A tyrosine in one of the target's loops stands out at this site, surrounded by side chains from the nanobody binder. The target is a peptidase M23 domain-containing protein from Micrococcales. All structures and binding effects here are computed estimates that await experimental confirmation.

Target sequence: MRIPVRRLAAIAAAAALWAWPVAAPHPIARPYLAPAGPYGPGHRGIDIRAPAGAEVRAPADGVVHFAGVVVDRPVLSIDHGGGVLSSYEPVVTTLAEGDVVRRGQVIGTLAAGHCTAGTCLHFGVRVDGRYVSPLLFLGGQPRAVLLPP

Starting nanobody: QVQLVESGGGLVQPGGSLRLSCAASGFTFSPDYIAWFRQAPGKEREGVSWLYLDDGSTTYVDSVKDRFTISRHNANNTVYLQMNMLKPEDTAIYYCAALDLFAPGGGGKLYYYWGQGTQVTVSS

Predicted structure:
């Protein structure tokens, strides 16, 4: 079993607490597509359309895991605990590894260069080292009448 | 245990070509990049080429641009480096590396899993 049933249920509960990392409207330009294998084609996150310079905000509390340039892209990642990490590219930030961030806090600004048409934020989520759809975590706050998926 | 195994090195004359292979096994996660590095005698190991696995985009250092091509073969978990128009200054041990942006054990530094290397010698 790639992810235990109990951990999947915990992920679903945590996703109900996550905010979108860019302001609405935030259309998805490129959806998540699980890779067939470690080197396989796919999309290890979602591409969210937003203007260059848009504020990028933490979707949940956490600690900065990595902030720096990887190859030629500025990358930011946040450790949310419980084996859950998120990543943001291309995002220019003044934060450094070990910095504590809160849900909704501005963590950087979106740079150009990701989408072929316009500007996008690549937003990734890993659980215990494996990429999952970020949509498992994104959403509004839980409501009394919210039906489960 | 992650294992990366390079092959395809050898002796070649200037202007010649070689194709290096990097076969991967033992991954329990999806790496973010596969890369080729090289180390010439008496020099520091330097990056040569990167393949971003998520969208297939490639990056090269200027000294190999238009001569080297990184590519992948999904069915066998293998990445290649096609090296054309080889020069004596390309002589080095070539290493395959896998980059995990979220390396196990925390930290906050980039972590590369390394192969053992394959020798490329360009000499007349």
């Amino acid at each position: 079993m790639r992810i235990p049933v109990r951990r999947l249920a915990a992920i679903a509960a945590a996703a109900a607490l996550w905010a979108w990392p860019v302001a609405a409207p935030h259309p998805i330009a490129r959806p998540y597509l699980a890779p067939a294998g470690p080197y396989g084609p796919g999309h290890r996150g979602i591409d969210i359309r937003a203007p260059a310079g848009a504020e990028v905000r933490a979707p949940a509390d956490g600690v900065v895991h990595f902030a720096g340039v990887v190859v030629d892209r500025p990358v930011l990642s946040i450790d949310h605990g419980g084996g859950v990490l998120s990543s943001y590219e291309p995002v220019v930030t003044t934060l450094a590894e070990g910095d504590v961030v809160r849900r909704g806090q501005v963590i950087g600004t979106l740079a150009a260069g990701h989408c072929t048409a316009g500007t996008c934020l690549h937003f990734g989520v890993r659980v215990d080292g494996r990429y999952v759809s970020p949509l498992l975590f994104l959403g509004g706050q839980p409501r009394a009448v919210l039906l489960p998926p | 245990q992650v294992q990366l195994v390079e092959s395809g090195g050898g002796l070649v004359q200037p202007g010649g070509s070689l194709r290096l292979s990097c076969a991967a096994s033992g991954f329990t996660f999806s790496p973010d990049y596969i890369a080729w590095f090289r180390q010439a005698p008496g020099k520091e190991r330097e990056g040569v080429s990167w393949l971003y696995l998520d969208d297939g985009s490639t990056t090269y250092v200027d000294s190999v641009k238009d001569r080297f091509t990184i590519s992948r073969h999904n069915a066998n978990n293998t990445v290649y480096l096609q090296m054309n128009m080889l020069k004596p200054e390309d002589t080095a041990i070539y290493y395959c590396a896998a980059l995990d942006l979220f390396a196990p054990g925390g930290g906050g530094k980039l972590y590369y899993y390394w192969g053992q290397g394959t020798q490329v010698t360009v000499s007349s």

Numbering is sequential along each chain, not by an antibody scheme, and every replacement is in the binder.

Q: Binder Phe27 touches target Pro38 and Tyr39, Asp55 salt-bridges target Arg73, and Leu110 rests on target Phe66 and Val70. Do p.Phe27Tyr, p.Asp55Tyr and p.Leu110Pro together favour binding or disfavour it?

A: They favour it in the prediction, giving a new running best. Tyr55 trades the salt bridge for hydrogen bonds to target His43, Asp47, His114 and His122. Tyr27 keeps only target Pro38, and Pro110 retains leucine's partners. The polar network may help, but no replacement is isolated.

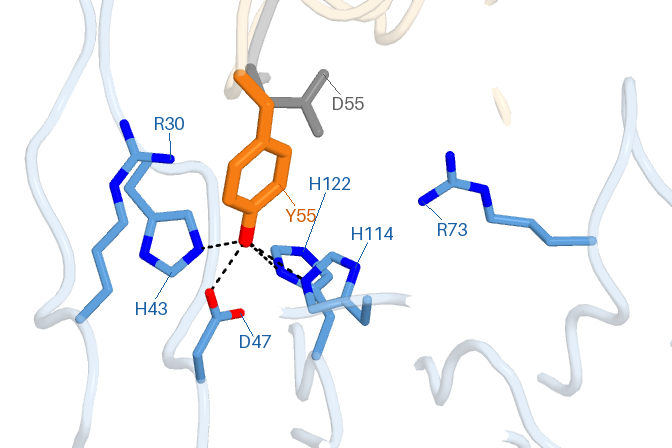
Binder p.Asp55Tyr, old side chain gray and new orange, with target His43, Asp47, Arg73 and His114 in blue. The close-ups each come from a single predicted structure, whose polar contacts are dashed; the discussion ignores those that don't recur across predictions.

Q: Besides making those hydrogen bonds, binder Tyr55 leans on target Arg30. What's the binding verdict on p.Tyr55Arg?

A: Indifferent: no real predicted change, so tyrosine stays. Arg55 salt-bridges target Asp47 but approaches the target's positive Arg30, so attraction and repulsion may cancel.

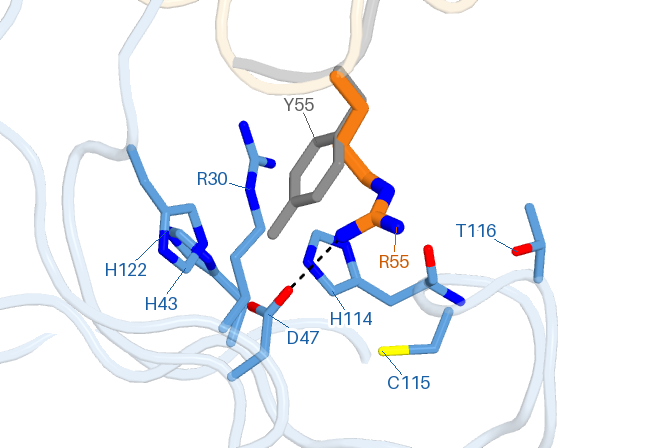
Binder p.Tyr55Arg with target Arg30, Asp47 and His114.

Q: Binder Tyr52 hydrogen-bonds to target Glu89, Lys109 salt-bridges target Glu97, and Pro110 covers target Phe66 and Val70. Imagine a mutant carrying p.Tyr52Met, p.Lys109Arg and p.Pro110Asn. How would its affinity compare?

A: Predicted affinity is far lower. Met52 loses the hydrogen bond, and neither Arg109 nor Asn110 holds a lasting contact. Polar asparagine probably suits that hydrophobic patch poorly, though all three may contribute.

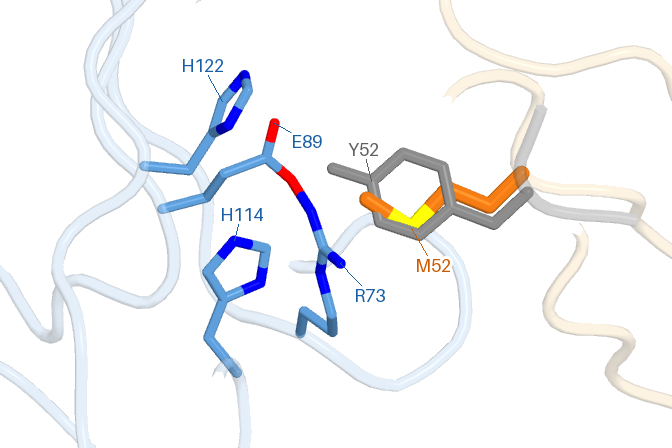
Binder p.Tyr52Met with target Arg73, Glu89 and His114.

Q: Binder Asp32 and Asp54 salt-bridge target Arg126 and Arg44 respectively, while Tyr55 holds its polar network. Do p.Asp32Ser, p.Asp54Gln and p.Tyr55His favour binding or disfavour it?

A: They disfavour it, as modelled. Ser32 disengages, Gln54 only grazes the target, and His55 keeps just target His114. Removing negative charges opposite arginines is a likely cost.

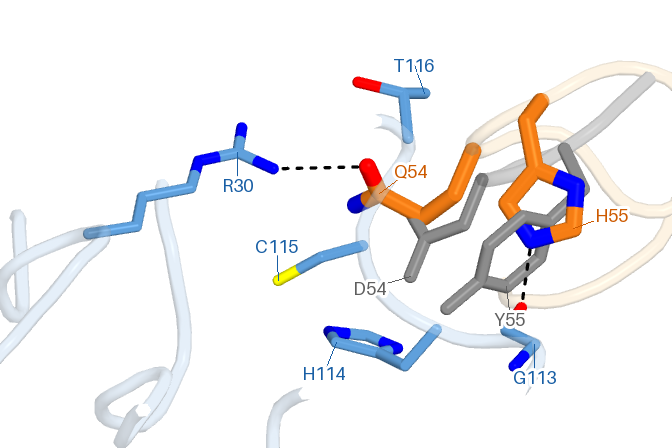
Binder p.Tyr55His and p.Asp54Gln, old binder overlaid on the new pose, with target Arg30 and His114.

Q: Binder Tyr27 touches target Pro38, Asp32 engages target Arg126 and Tyr131, and Tyr33 meets target Val71 and Arg73. What's the verdict on p.Tyr27Phe, p.Asp32Gln and p.Tyr33Arg?

A: Unfavourable: weaker predicted binding. Phe27 packs as before, while Gln32 keeps target Tyr131 without the salt bridge. Arg33 pairs with target Glu89 but sits near target Arg73, so the charge balance probably worsens.

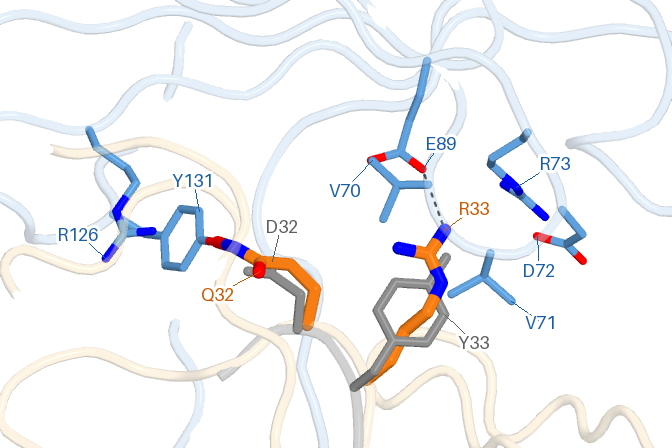
Binder p.Tyr33Arg and p.Asp32Gln with target Arg73, Glu89, Arg126 and Tyr131.

Q: Binder Lys109 lies against target His65 and pairs with target Glu97. Imagine changing the running best only by p.Lys109Tyr. How would affinity compare?

A: Computed affinity is lower. Tyr109 merely brushes target Phe66, and the backbones of binder Gly107 and Gly108 release target His65. In this setting, the ring apparently finds nothing to repay the lost salt bridge.

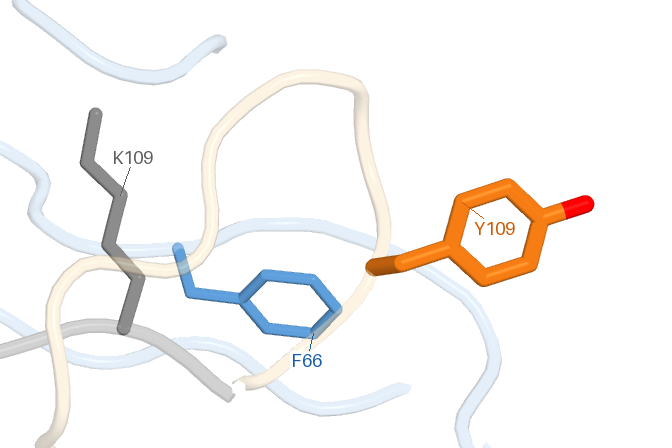
Binder p.Lys109Tyr, old binder overlaid on the new pose, with target Phe66.

Q: Binder Leu99, in CDR3, only skims target Val70 and Val71. Does p.Leu99Val favour binding or disfavour it?

A: It is predicted to disfavour it. Val99 has no stable target contact, and hydrogen bonds elsewhere to target His65 and Asp72 disappear. Leucine may support the loop's shape better than shorter, beta-branched valine.

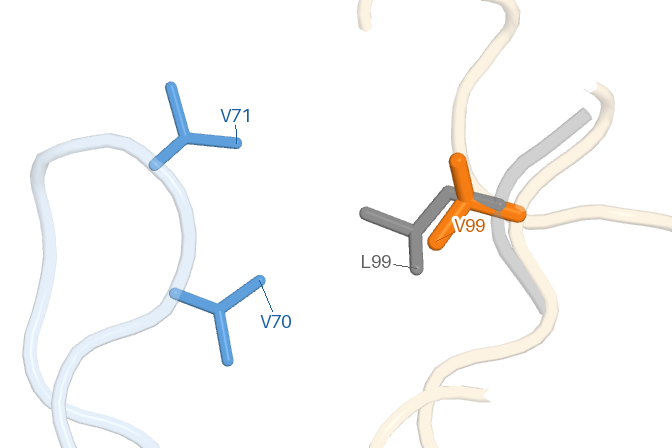
Binder p.Leu99Val with target Val70 and Val71.

Q: Binder Asp54, in CDR2, touches target His43 and grips both the backbone and charge of target Arg44. What's the verdict on p.Asp54Ala?

A: Unfavourable: weaker modelled binding. Ala54 retains only a backbone hydrogen bond to target Arg30, and binder Asp32 also loses its salt bridge. The carboxylate seems to anchor a wider network.

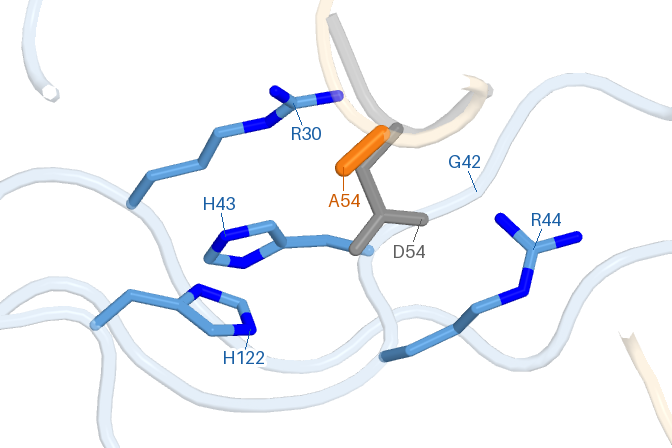
Binder p.Asp54Ala with target Arg30, His43 and Arg44.

Q: Binder Ile34, in CDR1, presses against target Tyr39. Imagine p.Ile34Met alone. How would affinity compare?

A: Predicted affinity is higher, and this becomes the running best. Met34 still meets target Tyr39, which gains contacts with binder Ser25 and Tyr27 while losing a hydrogen bond from binder Arg72. Flexible methionine may let CDR1 settle around the ring.

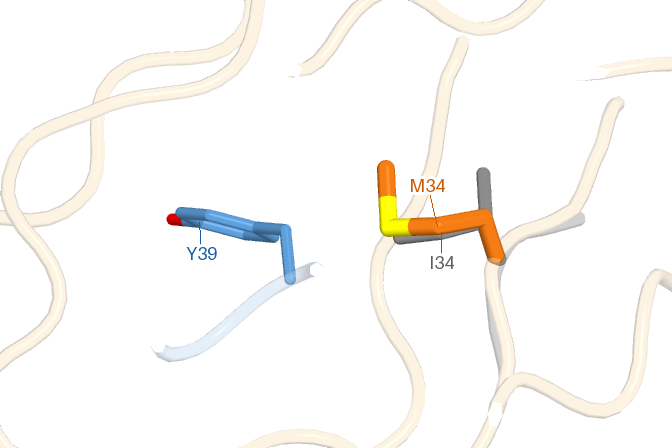
Binder p.Ile34Met with target Tyr39.

Q: Binder Gly26 grazes target Tyr39, Asp54 holds target Arg44, and Tyr55 hydrogen-bonds to target Asp47. Do p.Gly26Arg, p.Asp54Thr and p.Tyr55Phe favour binding or disfavour it?

A: They strongly disfavour it in the model. Arg26 finds no steady partner, while Thr54 and Phe55 make only glancing contact. Losing the carboxylate plausibly contributes, as it did with alanine.

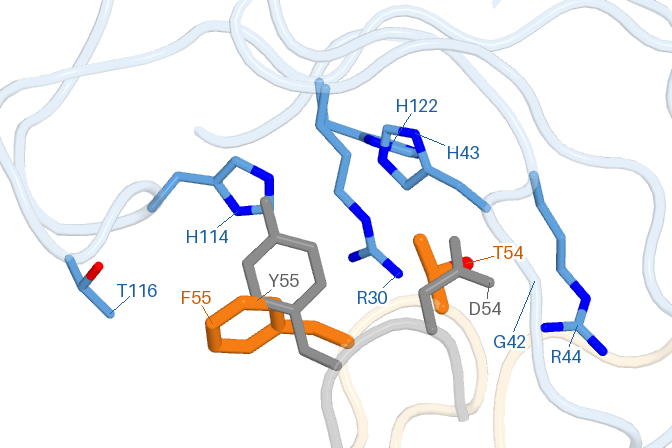
Binder p.Asp54Thr and p.Tyr55Phe with target Arg30, Arg44 and His114.

Q: Binder Tyr52 touches target His114, Tyr55 meets target Arg30, His43, Asp47 and His114, and Lys109 pairs with target Glu97. What's the verdict on p.Tyr52Leu, p.Tyr55Thr and p.Lys109Tyr?

A: Favourable: stronger predicted binding, and all three join the running best. Leu52 and Thr55 make little contact, but binder Asp54 gains hydrogen bonds to the backbone of target Gly42 and His43. Tyr109 now lies against target His65 and Phe66 and hydrogen-bonds to target Glu97. Since p.Lys109Tyr alone hurt earlier, the smaller CDR2 residues or Met34 may allow this fit.

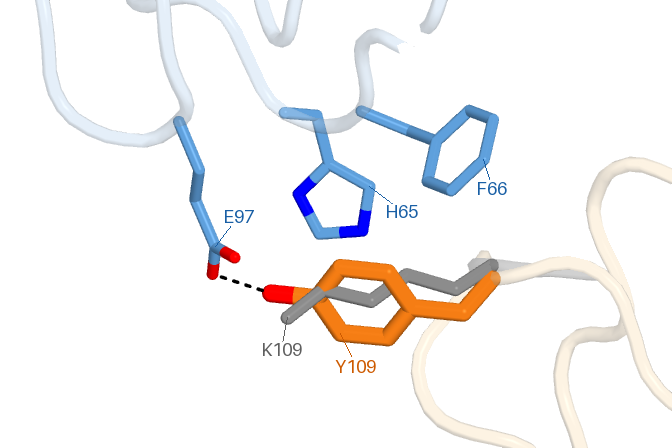
Binder p.Lys109Tyr with target His65, Phe66 and Glu97.

Q: Binder Thr55 brushes target Arg30, Thr59 touches target Val71 and hydrogen-bonds to target Asp72, and Pro104 rests on target Gly129. Imagine p.Thr55Gly, p.Thr59Ser and p.Pro104Val together. How would affinity compare?

A: Expected affinity is much lower. Gly55 and Ser59 hardly reach the target, and Val104 disengages. Losing threonine's methyl group and proline's rigidity may loosen the fit, though the effects cannot be separated.

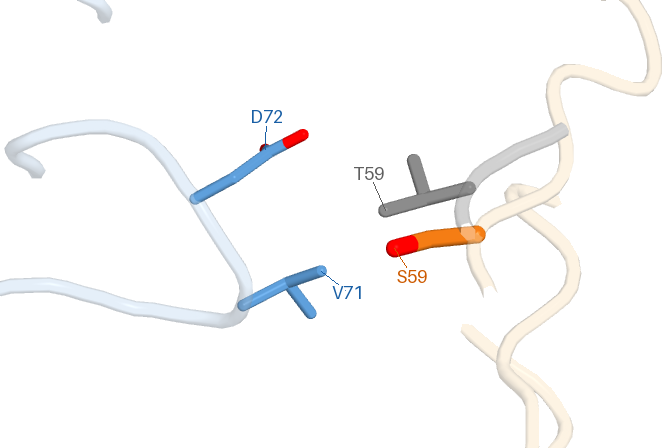
Binder p.Thr59Ser with target Val71 and Asp72.

Q: Binder Pro31 sits on target Pro38 and Tyr39, Gly108 skims target His65 and Leu85, and Pro110 covers target Phe66 and Val70. Do p.Pro31Gly, p.Gly108Asn and p.Pro110Met favour binding or disfavour it?

A: They disfavour it heavily, as computed. Gly31 just grazes target Arg44, and Asn108 and Met110 lack steady contacts. The prolines probably supplied both compact packing and loop stiffness.

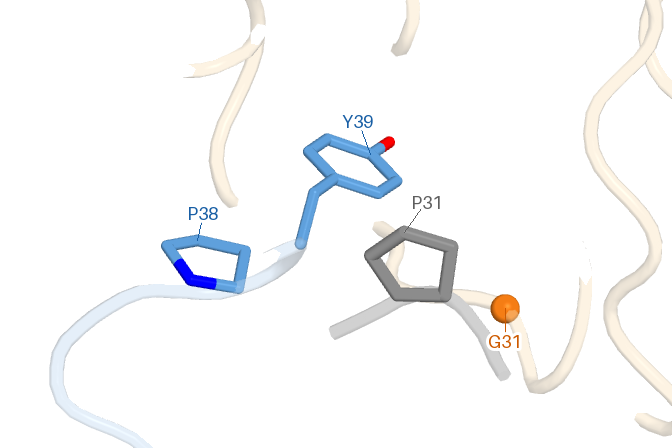
Binder p.Pro31Gly with target Pro38 and Tyr39.

Q: Binder Ser30 hydrogen-bonds to target Pro38, Arg44 and Arg126, Pro31 touches target Pro38 and Tyr39, and Asp100 salt-bridges target Arg126. What's the verdict on p.Ser30Tyr, p.Pro31Arg and p.Asp100Leu?

A: Unfavourable: far weaker predicted binding. The pose shifts, with Tyr30 against target His43, Arg31 paired with target Glu89 but near target Arg73, and Leu100 unengaged. Bulkier CDR1 residues may displace the binder just as a salt bridge is removed.

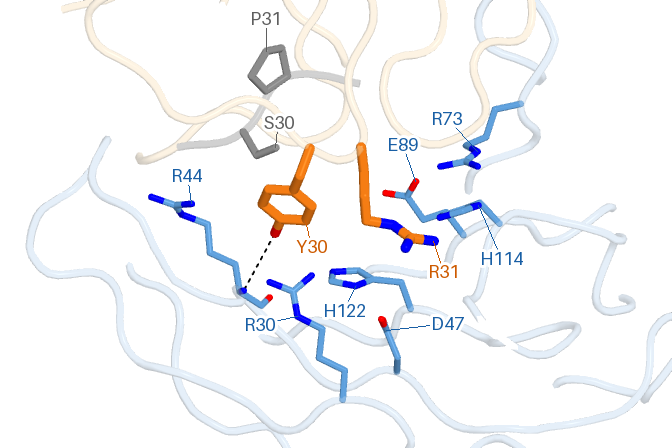
Binder p.Pro31Arg and p.Ser30Tyr, old binder overlaid on the new pose, with target Arg44, Arg73 and Glu89.

Q: Binder Tyr33 contacts target Val71, Thr55 grazes target Arg30, and Pro110 meets target Phe66 and Val70. Imagine p.Tyr33Leu, p.Thr55Ser and p.Pro110Val together. How would affinity compare?

A: Modelled affinity is far lower. No reliable pose emerges, so contacts cannot explain the result.

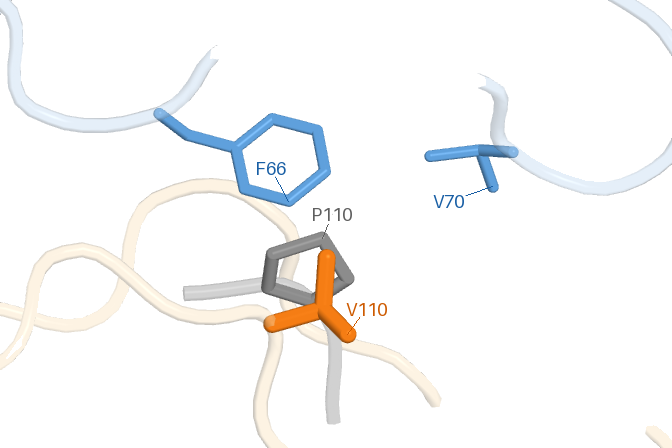
Binder p.Pro110Val with target Phe66 and Val70.

The overall best carries p.Phe27Tyr, p.Ile34Met, p.Tyr52Leu, p.Asp55Thr, p.Lys109Tyr and p.Leu110Pro. It is predicted to bind far better than the start, with a confidently modelled interface.

Final sequence: QVQLVESGGGLVQPGGSLRLSCAASGYTFSPDYMAWFRQAPGKEREGVSWLLLDTGSTTYVDSVKDRFTISRHNANNTVYLQMNMLKPEDTAIYYCAALDLFAPGGGGYPYYYWGQGTQVTVSS

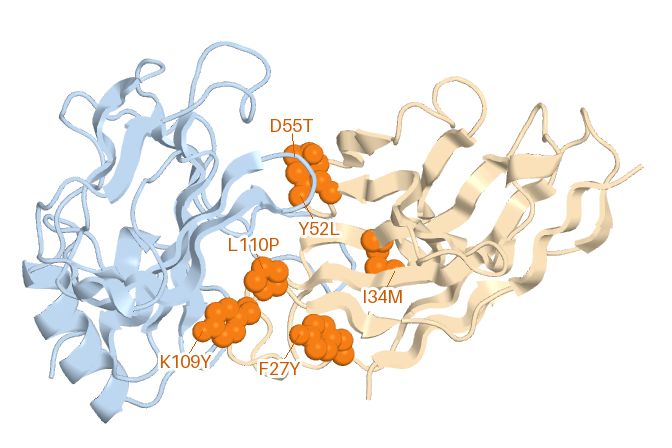
The final complex, target pale blue and binder pale orange, with side chains that differ from the start as orange spheres.

The predictions favour a binder that surrounds target Tyr39 with Tyr27, Pro31, Met34 and Leu53, and answers target arginines with carboxylates: Asp54 for target Arg44, and Asp32 and Asp100 for target Arg126. Nonpolar packing suits target Phe66, Val70 and Val71, supplied by binder Pro110, Leu101, Tyr33, Trp50 and Thr59. Binder position 55 accepts varied side chains, whereas Tyr109 fits only in some backgrounds.

They argue most directly against removing the binder's Asp54 carboxylate or shortening its Leu99. Combined mutants also caution against bulk at binder positions 30 and 31, positive charge beside target Arg73, and replacing the binder's interface prolines.